A protein surface that mixes charged side chains, hydrophobic groups and exposed backbone poses a problem of balance: a binder must cover nonpolar area while replacing the hydrogen bonds that buried polar groups lose with water. Here that surface belongs to the helices and loops of a cyclin N-terminal domain-containing protein from Basidiobolus meristosporus CBS 931.73, and the binder is an antibody Fv.

Target sequence: MRLWYGVEHQRGHMLEVFCDRVLAWCETSPSIIYLAFKYLQRLKQYCPSLSGSAGSEIRILSIALLIAHKYLEDRPFNSRTWSVITGLPAKEIEVMEREFLACIRYQVHVSSGEYHKWKQLIDFHNDQYLQMIPWQYNS

Starting Fv: VH: EVQLQQSGAELVRPGASVKLSCKASGYPFYIHDMHWVKQTPVHGLEWIGAIDPGDGKTVYNQKFKGKATLTADISSTTAYMELRSLTSEDSAVYFCISKGMISQTDYWGQGTTLTVSS VL: DIVMTQSPSSLAVSAGEKVTLSCKSSQSLLNSIDGFNYLAWYQQKPGLSPTLLIYWAKYRHSGVPDRFTGSGSGTDFTLTITSVQAEDLAVYYCKQDYDGITFGGGTKLEIK

All structures and effects on binding are computed, reflecting a prediction model's assessment of the interface rather than measurement. Numbering is sequential along each chain, and residues without a chain label are the target's.

The first mutant combines light-chain Y55F and Y59D. The former tyrosine hydrogen-bonds to the A54 backbone, and the latter lies against A54 and G55. The pair is predicted to bind far more weakly than the starting design. No reliable pose emerges, so the lost hydroxyl and added charge both remain suspects.

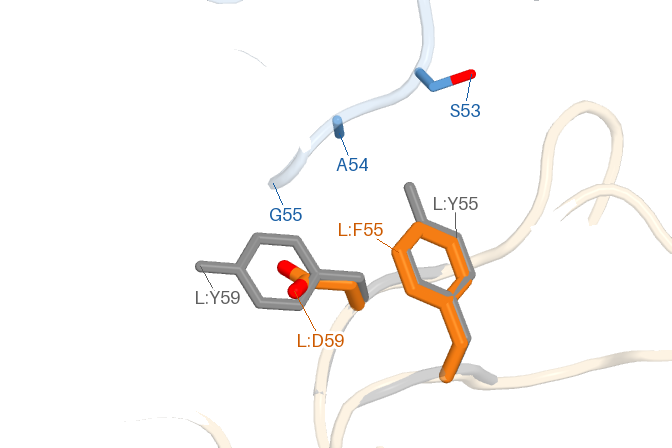
Light-chain Y55F and Y59D overlaid on the earlier pose near S53, A54 and G55, with old side chains gray, new ones orange and target residues blue. Dashes in these pictures mark polar contacts in a single prediction; the description keeps to bonds found in a majority of the models.

Light-chain D34L replaces an aspartate that forms a salt bridge with R59. It is expected to enhance affinity greatly and becomes the running best. The pose shifts, the leucine settles among F18, I58, T86 and L88, and heavy-chain I31 and H32 gain hydrogen bonds to R98 and E99, respectively. This largely nonpolar patch probably suits a side chain that sheds water easily.

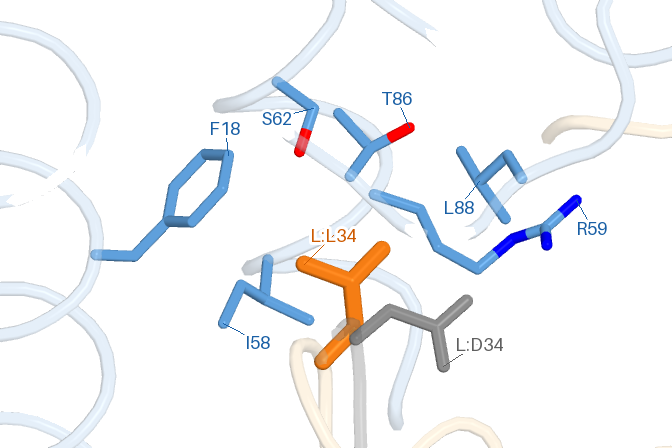
Light-chain D34L among F18, I58, R59 and L88, with the old binder overlaid on the new pose.

Heavy-chain I102Y enlarges a residue enclosed by L50, I60, M96, E99 and F100, while light-chain Y55S shortens the tyrosine bonded to A54. The combination is predicted to be tolerated, without gain, and is not retained. The new tyrosine reaches I63 and bonds to the M96 backbone, but the serine only grazes A54, so gains and losses may cancel.

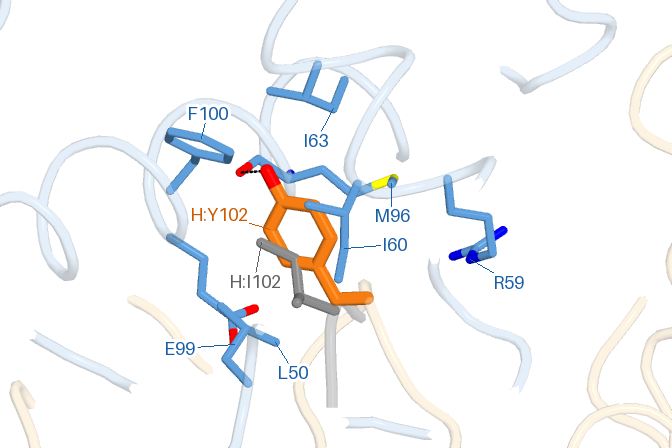
Heavy-chain I102Y amid L50, I60, I63, M96 and F100.

Light-chain N31D and I33D alter an asparagine bonded to the T86 and G87 backbone and an isoleucine touching F18, R21, I85 and T86. The modelled interface deteriorates sharply. In a shifted pose, light-chain D31 lacks a stable partner and light-chain D33 pairs with R80. That salt bridge apparently cannot replace the original bonding and packing.

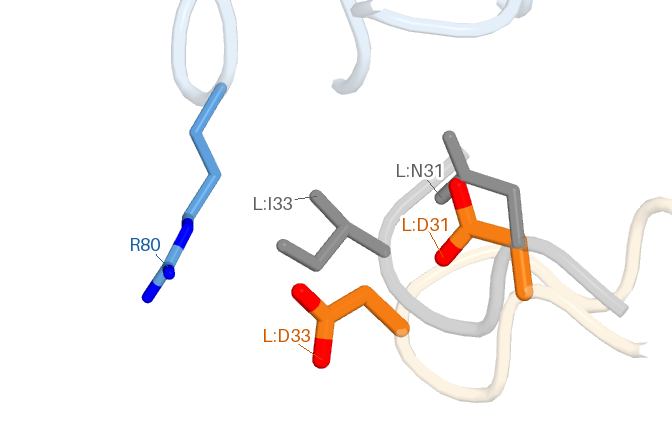
Light-chain N31D and I33D with R80, the old binder overlaid on the new pose.

Heavy-chain D52E lengthens an acid that bridges K91 and R98. The mutant ranks about level with the running best, which stands. Glutamate loses K91 but pairs with and lies along R98, which may compensate.

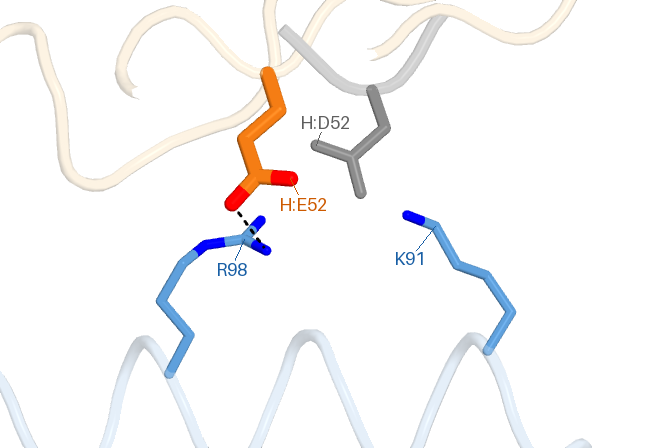
Heavy-chain D52E beside K91 and R98.

Heavy-chain Q104W, at a residue skimming R59, accompanies light-chain Y38V and Y59I, whose tyrosines respectively bond to E92 and cover A54 and G55. Together they are expected to reduce affinity. Tryptophan rests against R59, but valine loses E92 and isoleucine keeps only A54, losses that plausibly outweigh the added packing.

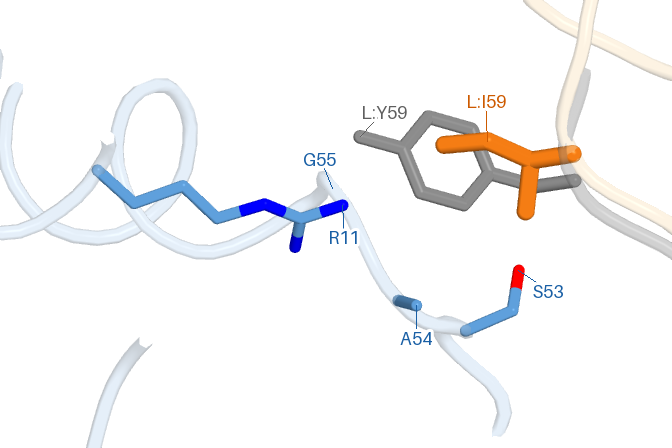
Light-chain Y59I near R11, A54 and G55.

Heavy-chain Y30S and I102T shrink a tyrosine lightly contacting R98 and Y106 and the isoleucine in the pocket lined by L50 and F100. This mutant ranks far lower. The pose changes, leaving serine without a consistent contact and threonine at E16. Loss of a hydrophobic anchor is a likely cause, although neither mutation is tested alone.

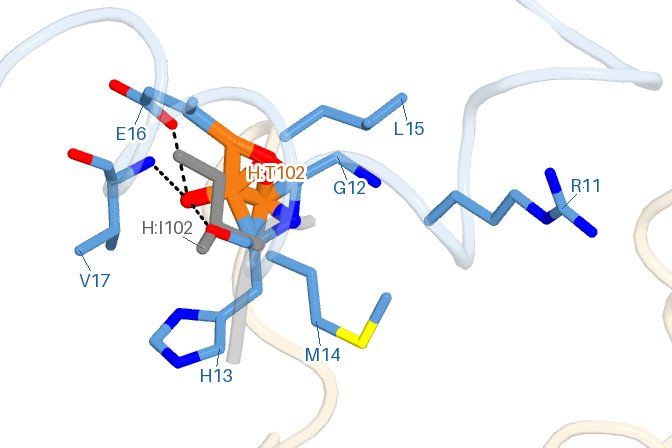
Heavy-chain I102T near M14, L15 and E16, with the old binder overlaid on the new pose.

Light-chain Y59W enlarges the ring covering A54 and G55. Predicted affinity is essentially unchanged, and tyrosine stays. Tryptophan preserves both contacts and adds R11, suggesting that either aromatic face serves this loop.

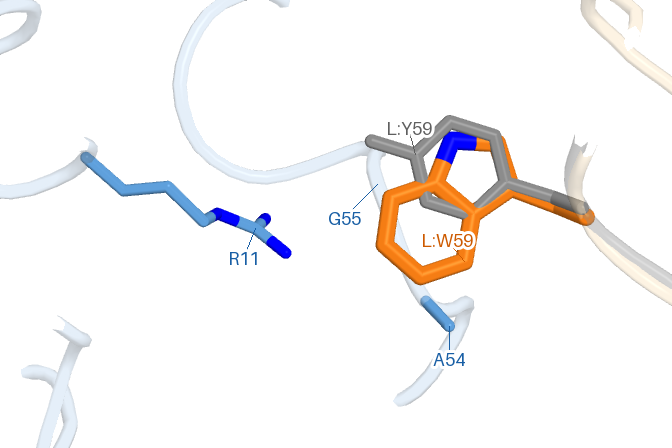
Light-chain Y59W beside R11, A54 and G55.

Light-chain L34T and F36I change the leucine in the F18 patch and a phenylalanine against R59 and L88. Weaker binding is predicted. Threonine touches only G87 and L88, and isoleucine only R59, probably leaving the patch less well covered.

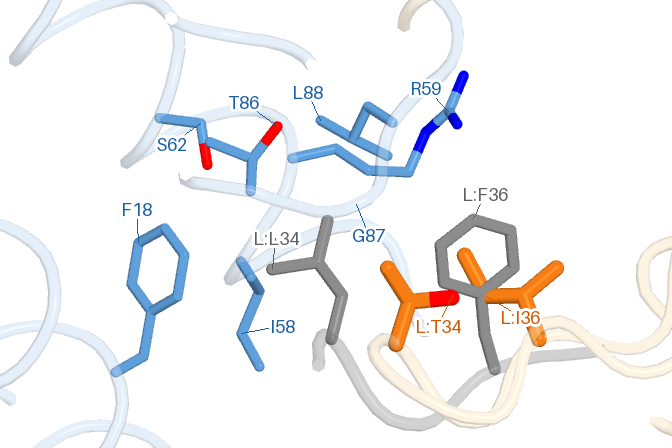
Light-chain L34T and F36I with F18, R59, G87 and L88.

Heavy-chain D33N neutralizes a partner of K91 and R98, while light-chain N31D and L34D put acids at the T86–G87 backbone and the F18 patch. The set is predicted to be severely damaging. The complex cannot be placed with confidence, so an unfavorable burial of charge is only a conjecture.

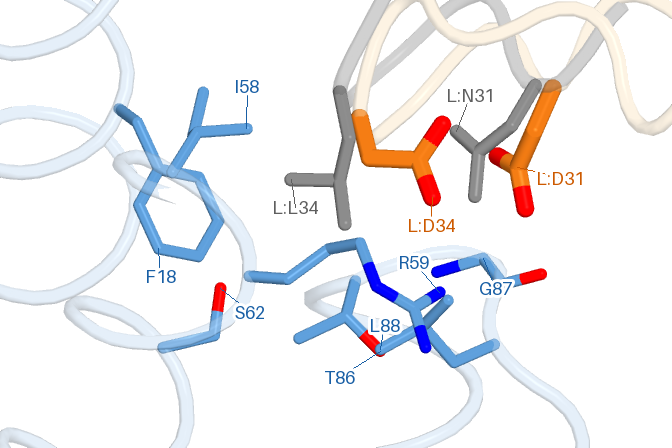
Light-chain L34D and N31D overlaid on the earlier pose near F18, T86, G87 and L88.

Heavy-chain D52L removes the other acid facing K91 and R98, and light-chain L34R replaces the leucine against F18 and I58. The mutant ranks far below the running best and yields no dependable pose. Lost salt bridges and a bulky cation in a nonpolar patch could each contribute.

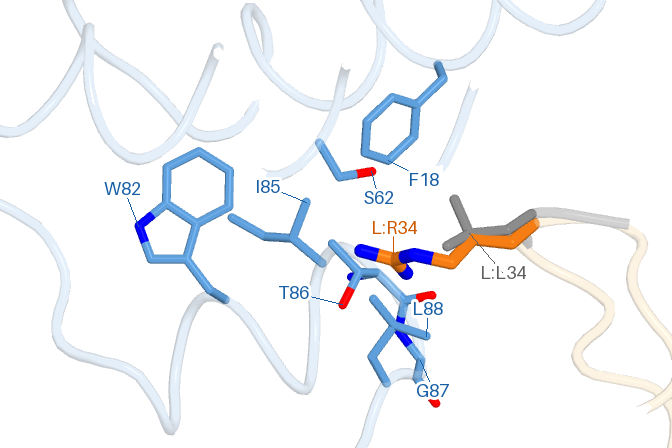
Light-chain L34R overlaid on the earlier pose near F18, W82, T86 and L88.

Heavy-chain G100Q, at a glycine brushing E99, joins light-chain F36H and W56D. The phenylalanine contacts R59 and L88, and the tryptophan G55, S56 and R59. The modelled interface improves, and all three enter the running best. Histidine hydrogen-bonds to R59, which also gains contacts with heavy-chain Q104 and the heavy-chain I102 backbone. The new glutamine and aspartate make only marginal contact. Better accommodation of R59 may explain the gain, but credit cannot be divided.

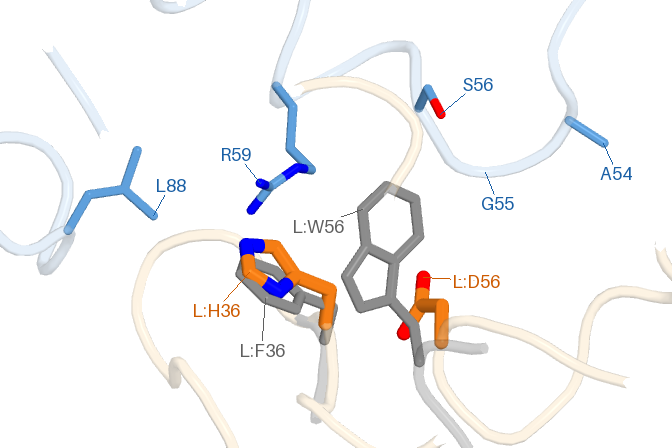
Light-chain F36H and W56D around G55, S56, R59 and L88.

Heavy-chain D52N neutralizes an acid paired with K91 and R98, while light-chain L34D returns aspartate to the F18 patch. A large loss of affinity is expected. Asparagine touches R98 without a salt bridge and aspartate keeps only I58, so both charge pairing and hydrophobic burial probably suffer.

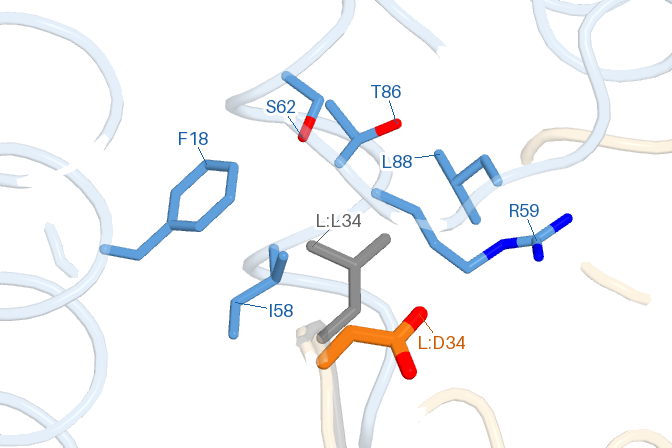
Light-chain L34D with F18, I58, T86 and L88.

Heavy-chain I102M and S103D change the pocket isoleucine and a serine loosely adjoining L50, S53 and S56. The mutant is predicted to bind much more weakly. The contacts do not readily explain this, since methionine lies against the same pocket residues. Its flexibility, or the aspartate's charge against L50, may be costly.

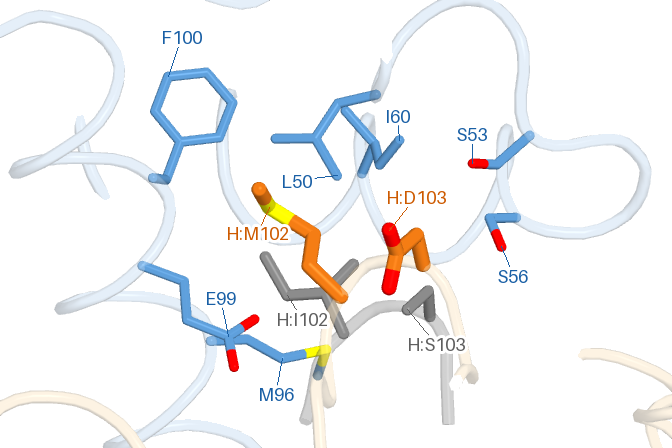
Heavy-chain I102M and S103D among L50, S56, I60, M96 and F100.

Heavy-chain I31V trims a side chain touching E99 and A102, and heavy-chain G54N replaces a glycine with no persistent contact. The pair is predicted to be advantageous and is carried forward. Valine loses A102 but keeps E99 and a backbone bond to R98, while the asparagine and heavy-chain Y30 now lie against R98. Fuller enclosure of that arginine may be the benefit.

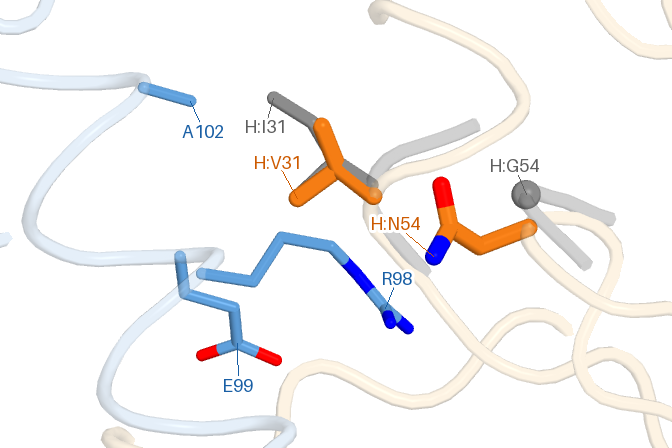
Heavy-chain I31V and G54N beside R98, E99 and A102.

Light-chain I33Y replaces the isoleucine against F18, R21, I85 and T86. The mutant ranks lower and is set aside. Tyrosine makes new hydrogen bonds to the target backbone, but light-chain N31 loses its bond to T86 and light-chain L34 loses F18. The larger ring seems to gain contacts at its neighbors' expense.

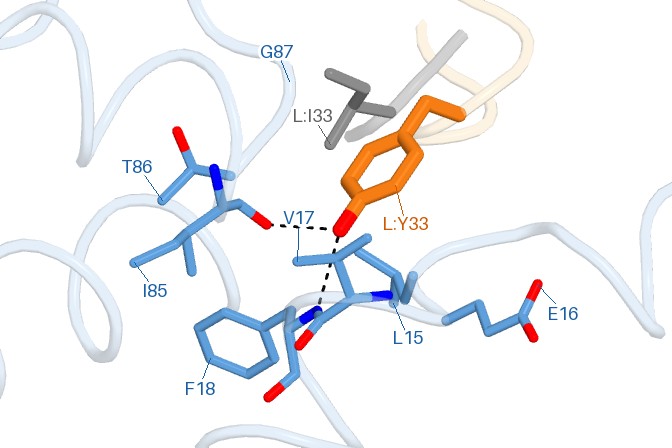
Light-chain I33Y near L15, V17, F18 and I85.

The overall best design carries heavy-chain I31V, G54N and G100Q with light-chain D34L, F36H and W56D. It ranks far higher than the start, and its interface is confidently predicted.

Final Fv: VH: EVQLQQSGAELVRPGASVKLSCKASGYPFYVHDMHWVKQTPVHGLEWIGAIDPNDGKTVYNQKFKGKATLTADISSTTAYMELRSLTSEDSAVYFCISKQMISQTDYWGQGTTLTVSS VL: DIVMTQSPSSLAVSAGEKVTLSCKSSQSLLNSILGHNYLAWYQQKPGLSPTLLIYDAKYRHSGVPDRFTGSGSGTDFTLTITSVQAEDLAVYYCKQDYDGITFGGGTKLEIK

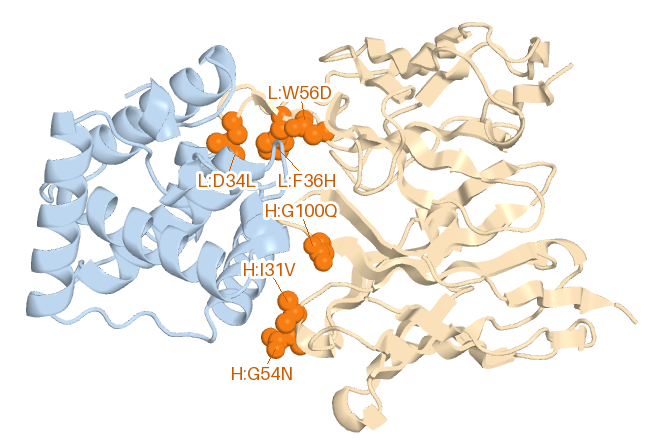
The final complex, with the target pale blue, the binder pale orange and side chains that differ from the start as orange spheres.

The predictions favor two hydrophobic anchors. The best supported is light-chain L34 against F18, I58 and L88, flanked by light-chain I33. The other is heavy-chain I102 among L50, I60, M96 and F100, where tyrosine is also tolerated in one combination. Around them, the favored designs keep acids at heavy-chain 33 and 52 facing R98, an amide at light-chain 31 for the T86 backbone, tyrosine at light-chain 38 for E92, and an aromatic ring at light-chain 59 over A54 and G55. Light-chain H36 beside R59 and heavy-chain N54 beside R98 also appear suitable, although most of these preferences rest on combined mutations. The predictions disfavor charged or small polar residues at the anchors, tyrosine at light-chain 33, and combinations that neutralize the acids facing R98 or add acids at light-chain 31 and 33 or heavy-chain 103.